The target is a toxin of the RelE/ParE family, part of a type II toxin-antitoxin system from Gammaproteobacteria. The site we are looking at spans helices and strands, with a largely uncharged patch flanked by charged side chains, most of them basic.

The target sequence: MQSNPVRVSFFRLDSGREPVREWLKSLRKEQRKAIGEDIKTLQFGWPVGMPLVRKLADDLCELRSDIPNGIARTFVTILDDQIVLLHGFVKKTMKIPPKELAVAKRRLARLRS

The starting binder, a helical miniprotein of 75 residues: DEEVFAVYHEIFSAATRMAKEGYTFEETVRFIFGRYWDFIKENVDNPEAFLELLRKAYDIAASGDESFFERLLGR

This is the structural model for those sequences.
Amino acid sequence: MQSNPVRVSFFRLDSGREPVREWLKSLRKEQRKAIGEDIKTLQFGWPVGMPLVRKLADDLCELRSDIPNGIARTFVTILDDQIVLLHGFVKKTMKIPPKELAVAKRRLARLRS
Amino acid sequence: DEEVFAVYHEIFSAATRMAKEGYTFEETVRFIFGRYWDFIKENVDNPEAFLELLRKAYDIAASGDESFFERLLGR
């Protein structure tokens, strides 16, 4: 596990849509570049990269990225062989808005089922 | 826990910024260990693993290479 590379994948709705991929595409190029660099660091630094995420609940973590004009928060689950991107948003708040956390938790629950 | 996470985030953000501004990894490490020594001493159990992670973040930021992640997004 610790010596194995991890993959990055996007959570997929039943429709086939991948909301995080769509969200990243909606951002400015420099913003998504910064987020992508942090995801890549997490991917290639795994498991040493664990300090780069904040554990919010069982199997739910937050990656926090400095981006131009704000902070992006990307909710992930980190499994044995992959990082699944569940939900993302940009806000400057210290607290995660309850509805953003709820989206991430619903998607995590769907993934586990 | 949030306080520790916030300082980790601050450290790696500083390293990323220094990489993009043209500082060498040696300069970046010197700054980080100078500025954040008290935190590192108290909170980093494995300094070698910490340096490994710092180098990966630095190298990724310094490369400027968007091609892998942009292809992953499916342009």

The binder's first helix lies against target Pro51 to Arg54 and reaches Arg64 and Asp66. Its third helix covers the target from Glu37 to Leu52, and its fourth meets target Val8, Phe10 and residues from Arg21 onward. Every structure here is a prediction, and every effect on binding is computed from it, not measured. Each mutant is compared with the parent sequence, meaning the best design so far.

We begin with R75Q at the binder's C-terminus, where the arginine has no lasting contact with the target. How should this mutant rank against the parent sequence? Level with it, in predicted binding. The glutamine only grazes target Arg21, which suggests that this side chain matters little. We keep the arginine.

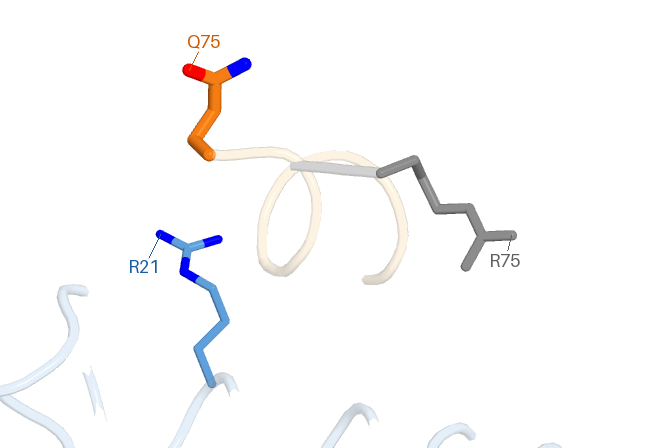
R75Q beside target Arg21, with the old binder overlaid on the new pose, the old side chain in gray, the new one in orange and the target residue in blue. In every panel, a dashed line is a polar contact in that particular model; a bond that most other predictions lack is treated as absent in the text.

Now take K56I with F68Y. Binder Lys56, in the third helix, rests on target Phe44 and Gly45, while binder Phe68, in the fourth, brushes target Lys40 and Gln43. Should we expect binding to stay intact, or to change? It is predicted to change for the better. Ile56 lies against target Thr41 and Phe44, and Tyr68 settles on target Lys40 and hydrogen-bonds to Gln43. A nonpolar side chain plausibly suits the target's phenylalanine, and the added hydroxyl offers its glutamine a partner, but we cannot divide the credit. Both substitutions enter the parent sequence.

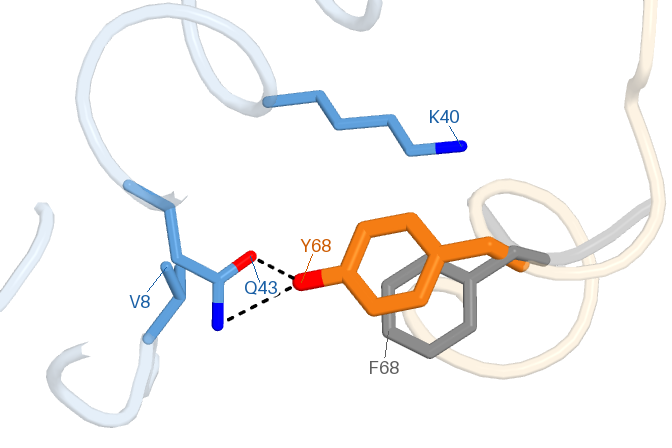
F68Y with target Val8, Lys40 and Gln43.

In the binder's first helix, His9 lies against target Arg64 and Ser65 and hydrogen-bonds to the Arg64 backbone and to Asp66. Does H9D make a better binder? No, the prediction is a worse one. The aspartate keeps none of those contacts and puts its negative charge near target Asp66, so lost bonds and repulsion probably both contribute.

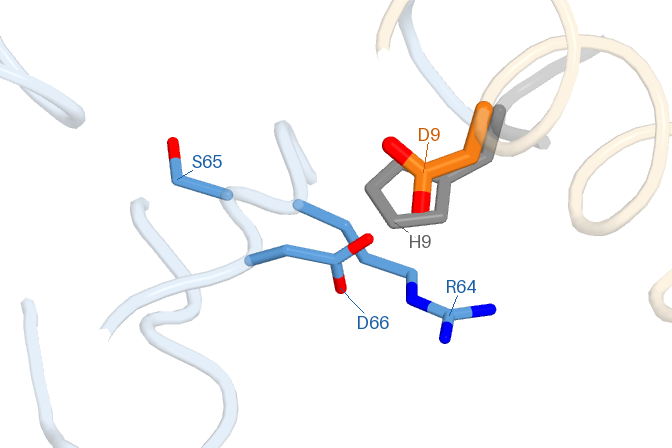
H9D with target Arg64, Ser65 and Asp66.

Binder Asp1, at the N-terminus, skims target Arg54, and binder Ala57, in the third helix, just reaches target Thr41. What would you expect from D1E with A57T? Expect roughly unchanged binding. Glu1 finds no steady partner, and Thr57 meets target Thr41 as lightly as alanine does. Some extra packing appears elsewhere without evident benefit, and the parent sequence stands.

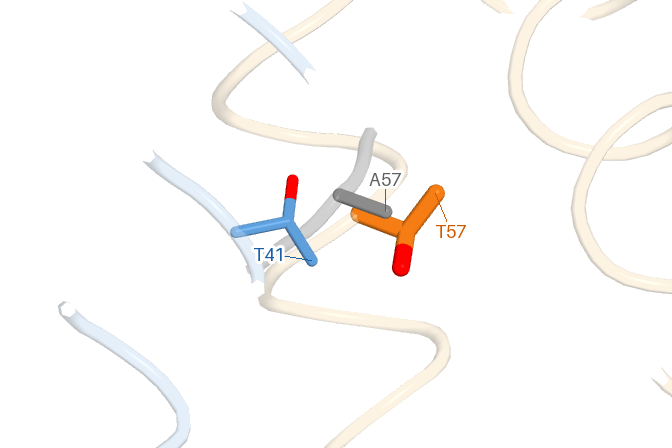
A57T with target Thr41.

Ser13, in the binder's first helix, hydrogen-bonds to target Asp66. Is S13N an improvement or a regression? A predicted regression. Asparagine bonds to the same aspartate, so the contacts do not explain the loss.

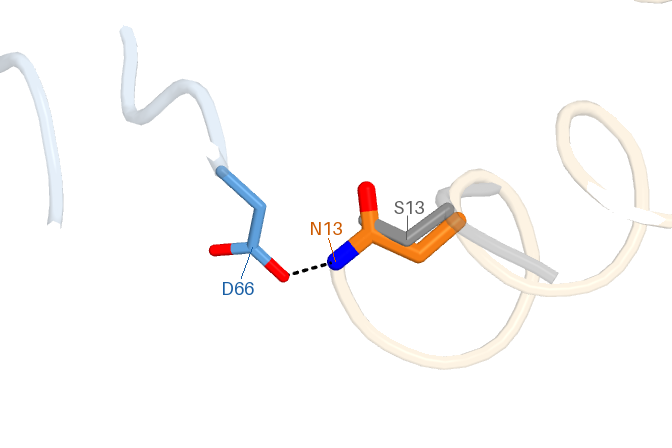
S13N with target Asp66.

Consider H9E with L53G. We have seen binder His9 engage target Arg64 to Asp66, and binder Leu53, in the third helix, nestles against target Val48, Gly49 and Leu52. Put plainly, does the pair help or harm? It harms predicted binding badly. Glu9 forms a salt bridge with target Arg64, but Gly53 hardly reaches target Gly49. Binder Phe5 also loses target Arg64, and binder Ser13 its bond to target Asp66. Glycine removes a hydrophobic side chain and tends to loosen helices, while glutamate gives up the histidine's hydrogen bonds, so either could be costly.

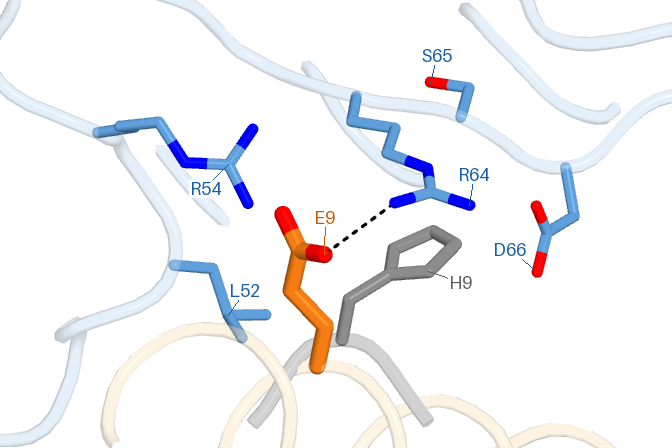
H9E with target Leu52, Arg54, Arg64, Ser65 and Asp66.

Binder Glu2, at the start of the first helix, forms salt bridges with target Arg54 and Arg64, and binder Ala61, in the third, lightly meets target Glu37. Where should E2P with A61M rank? Far below the parent sequence, by prediction. Pro2 still rests on target Arg54 but has no charge to pair with it. Met61 leans on target Glu37, whose salt bridge to binder Lys20 disappears. The lost charge pairs are a likely cause, though neither substitution is tested alone.

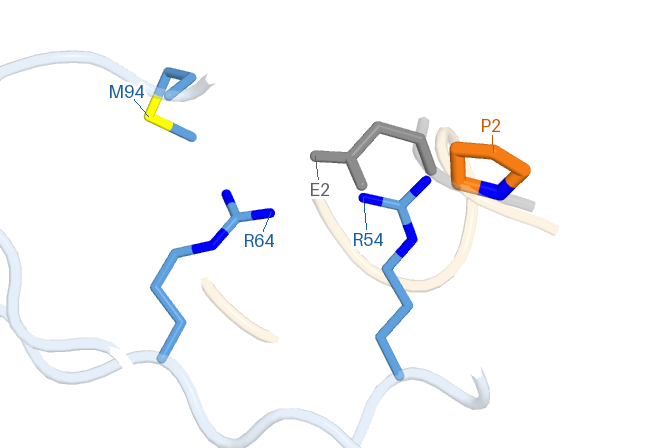
E2P with target Arg54, Arg64 and Met94.

Next come I60L and L73F. In the third helix, binder Ile60 sits against target Glu37, Lys40 and Thr41. In the fourth, binder Leu73 contacts target Leu24 and Lys25, and its backbone hydrogen-bonds to Arg21 and Lys25. Will binding stay as it is, or change? The modelled change is much for the worse. Leu60 retains only target Lys40, while Phe73 gives up target Lys25 and meets Arg32. Binder Glu2 and Phe69 lose contacts too. Both new residues remain hydrophobic, so shape is the probable trouble at one position or both.

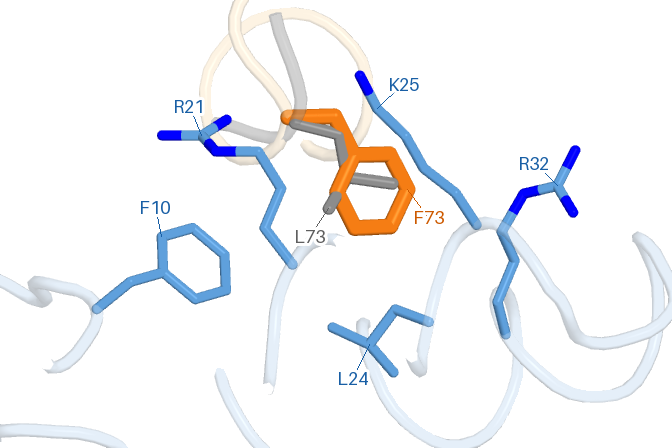
L73F with target Phe10, Arg21, Leu24, Lys25 and Arg32.

Lys20, in the binder's first helix, forms a salt bridge with target Glu37, which binder Ile60 also touches, along with target Lys40 and Thr41. Does K20Y with I60M give a better binder? No, a far worse one in the prediction. The binder cannot be placed reliably, so we have no new contacts to read. Removing a charge pair while reshaping the neighbouring packing may be more than this region tolerates.

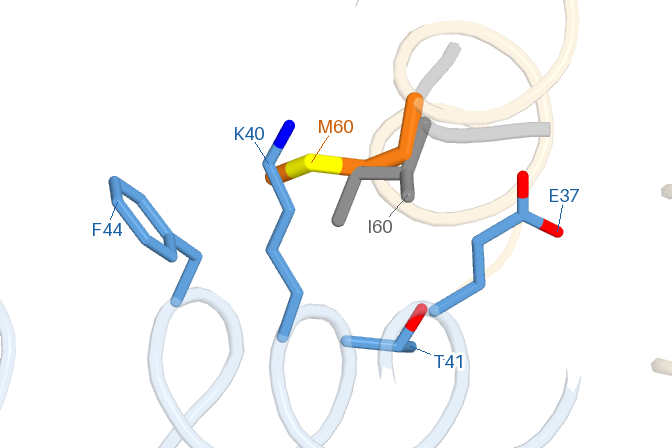
I60M with target Glu37, Lys40, Thr41 and Phe44.

Binder Leu53 covers target Val48, Gly49 and Leu52, and binder Ile56 covers target Thr41 and Phe44. What would you expect if we applied L53F and I56K? Expect much weaker binding. Phe53 spreads over target Thr41, Gly45, Gly49, Pro51 and Leu52 but leaves Val48. Lys56 hydrogen-bonds to the backbone of target Phe44 and rests on Gly45. The ring may be too bulky, the isoleucine's packing may be missed, or both.

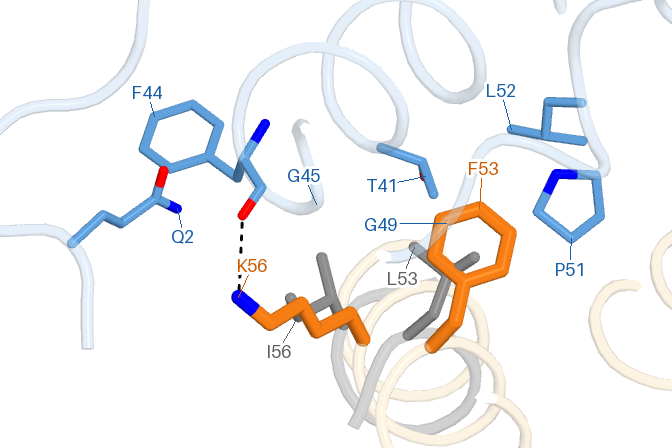
L53F and I56K with target residues including Thr41, Phe44, Gly45, Gly49, Pro51 and Leu52.

Phe12, in the binder's first helix, presses on target Leu52. Is F12I a step forward or back? A large step back in computed binding. Isoleucine still reaches that leucine, but binder His9 parts from target Ser65, and binder Leu53 from target Gly49. Perhaps the ring fills space that a smaller side chain cannot, keeping its neighbours seated.

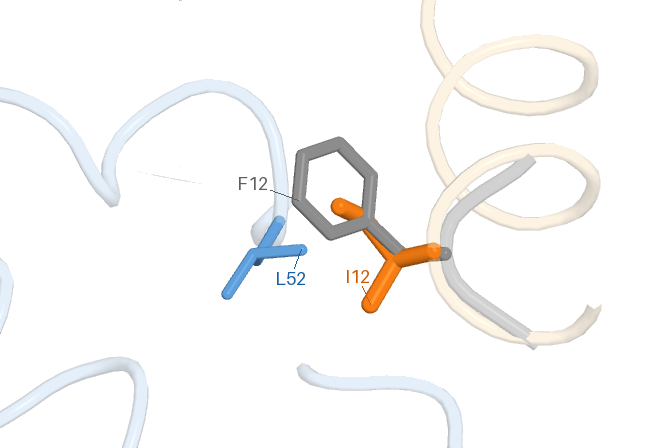
F12I with target Leu52.

Now pair L53Y with A57T, recalling that binder Leu53 lies on target Val48, Gly49 and Leu52, and that binder Ala57 grazes target Thr41. Does this help or harm? It harms, the prediction says. Tyr53 touches the same target residues as phenylalanine does, again without Val48, and adds a hydrogen bond to the Gly49 backbone. Thr57 stays marginal. Since A57T is tolerated alongside D1E, suspicion falls on the bulky ring: touching more residues need not mean fitting better.

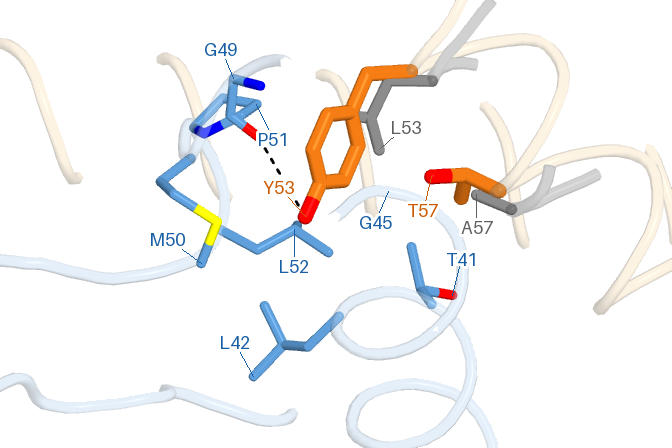
L53Y and A57T with target residues including Thr41, Gly45, Gly49, Pro51 and Leu52.

Suppose we make F12L and I56L, replacing the binder's phenylalanine on target Leu52 and its isoleucine on target Thr41 and Phe44. How should this mutant rank? Below the parent sequence in predicted binding. Both leucines keep those partners, although binder Leu53 shifts from target Leu52 to Pro51. A need for the ring at position 12 would fit both this result and F12I, but I56L may contribute.

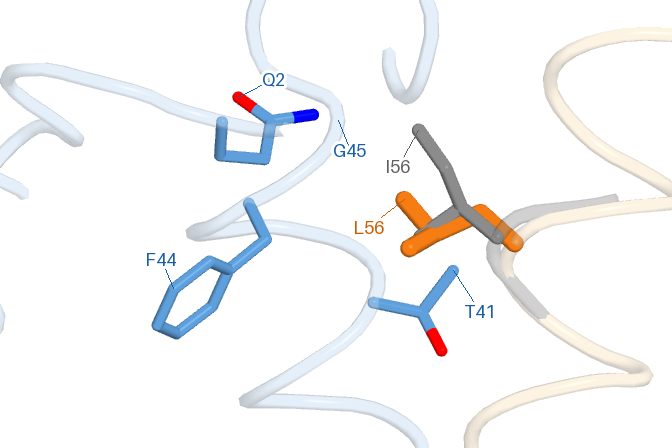
I56L with target Gln2, Thr41, Phe44 and Gly45.

Tyr8, also in the binder's first helix, lies on target Pro51. Should Y8V leave binding intact, or change it? It leaves modelled binding about intact. Valine still meets the proline, as binder Leu53 now does too, so a modest nonpolar contact seems sufficient. The parent sequence keeps its tyrosine.

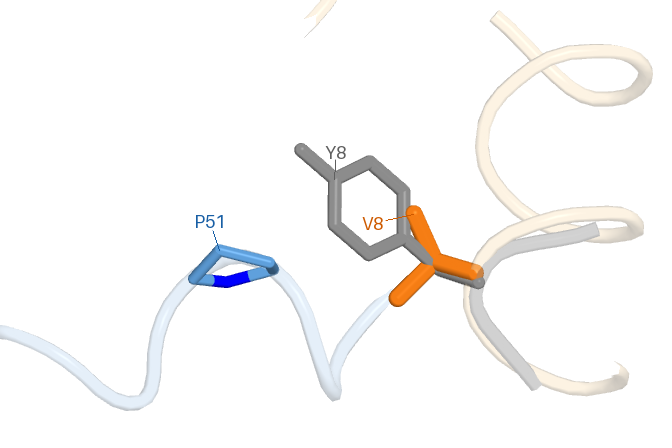
Y8V with target Pro51.

On the same helix, binder Ala6 has no consistent contact with the target. Does A6D make this a better binder? Yes, it is predicted to. Asp6 forms a salt bridge with target Arg64, while binder Glu2 releases that arginine and keeps target Arg54. Giving each arginine its own acidic partner is plausibly better than sharing one. A6D joins the parent sequence.

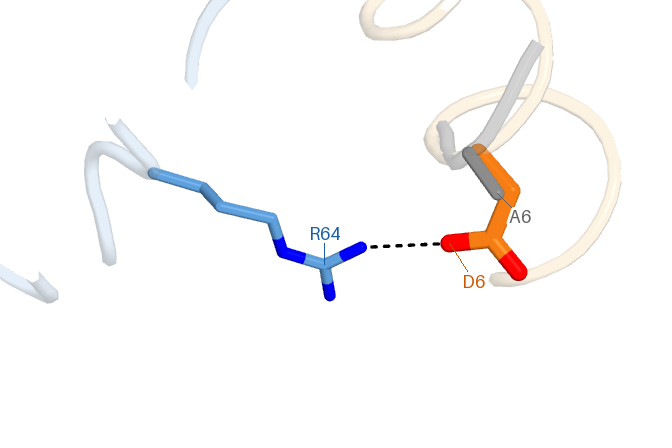
A6D with target Arg64.

In the fourth helix, binder Phe69 rests against target Leu24, Arg32 and Gly36. What would you expect of F69I? Expect stronger binding, probably. Ile69 loses target Leu24 but holds Arg32 and Gly36. Meanwhile binder Tyr68 gains packing against target Gly36 and Ile39, and binder Glu70 forms a salt bridge with target Arg32. The smaller side chain may let the helix settle more snugly. We carry F69I forward.

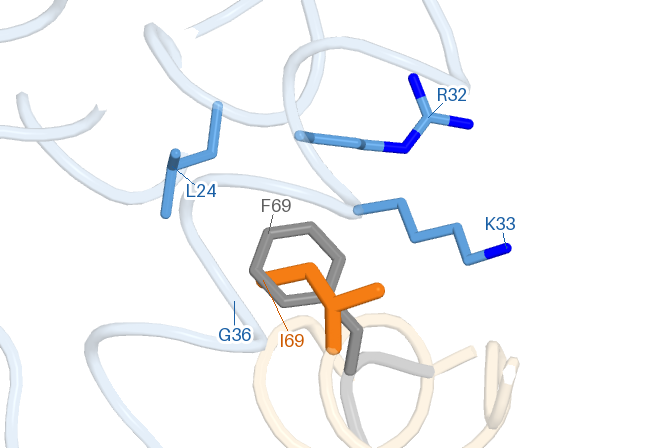
F69I with target Leu24, Arg32, Lys33 and Gly36.

Gly74, in the binder's tail, makes glancing contact with target Arg21. Is G74D an improvement or a regression? Neither; it is predicted to perform on par. Asp74 also only skims that arginine. Binder Arg75 gains hydrogen bonds to target Val8 and Arg21, while binder Leu72 loses target Ile39, so small changes may cancel. The substitution is not kept.

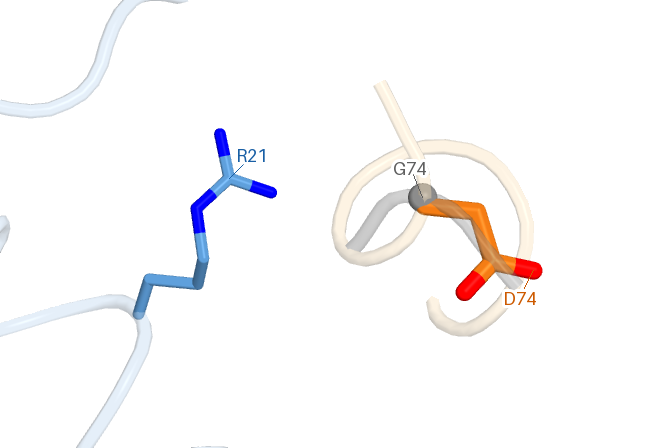
G74D with target Arg21.

The best design overall carries A6D, K56I, F68Y and F69I. Its interface is modelled with confidence, and its predicted binding is far better than that of the start.

Its sequence: DEEVFDVYHEIFSAATRMAKEGYTFEETVRFIFGRYWDFIKENVDNPEAFLELLRIAYDIAASGDESYIERLLGR

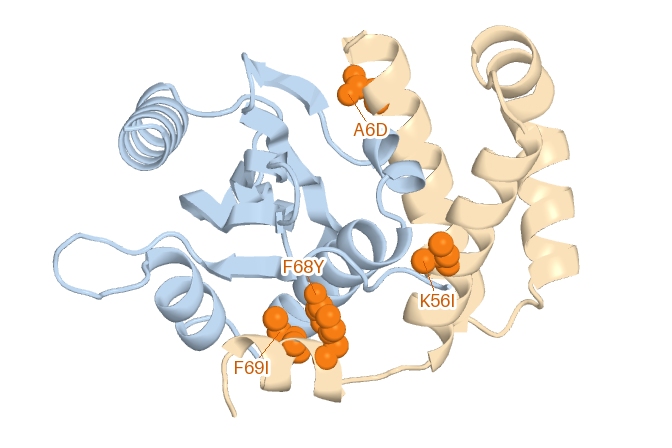
The whole final complex, with the target in pale blue, the binder in pale orange and the side chains that differ from the start as orange spheres.

So what does this target want from a binder? Along the first helix, the predictions favor acidic residues at positions 2 and 6, facing target Arg54 and Arg64, and a lysine at 20 for target Glu37. They favor histidine at 9 against target Arg64, a small serine at 13 for target Asp66, and a phenylalanine ring at 12 on target Leu52. On the third helix they favor aliphatic side chains, with binder Leu53, Ile56 and Ile60 covering the target from Glu37 to Leu52, though that evidence comes from paired substitutions. On the fourth they favor isoleucine over phenylalanine at 69, in a design where Tyr68 bonds to target Gln43, Glu70 pairs with target Arg32, and Leu72 and Leu73 supply nonpolar packing and backbone bonds to target Arg21.

Binder positions 1, 8, 57, 74 and 75 appear tolerant of the substitutions tried. The predictions argue against an acid at 9, asparagine at 13 and a smaller aliphatic residue at 12. With less certainty about individual blame, they also disfavor proline at 2, glycine or an aromatic ring at 53, and the replacements tried at 20, 60, 61 and 73. On this surface, a hydrophobic side chain seems to need a matching shape, and a charge needs a well-placed partner.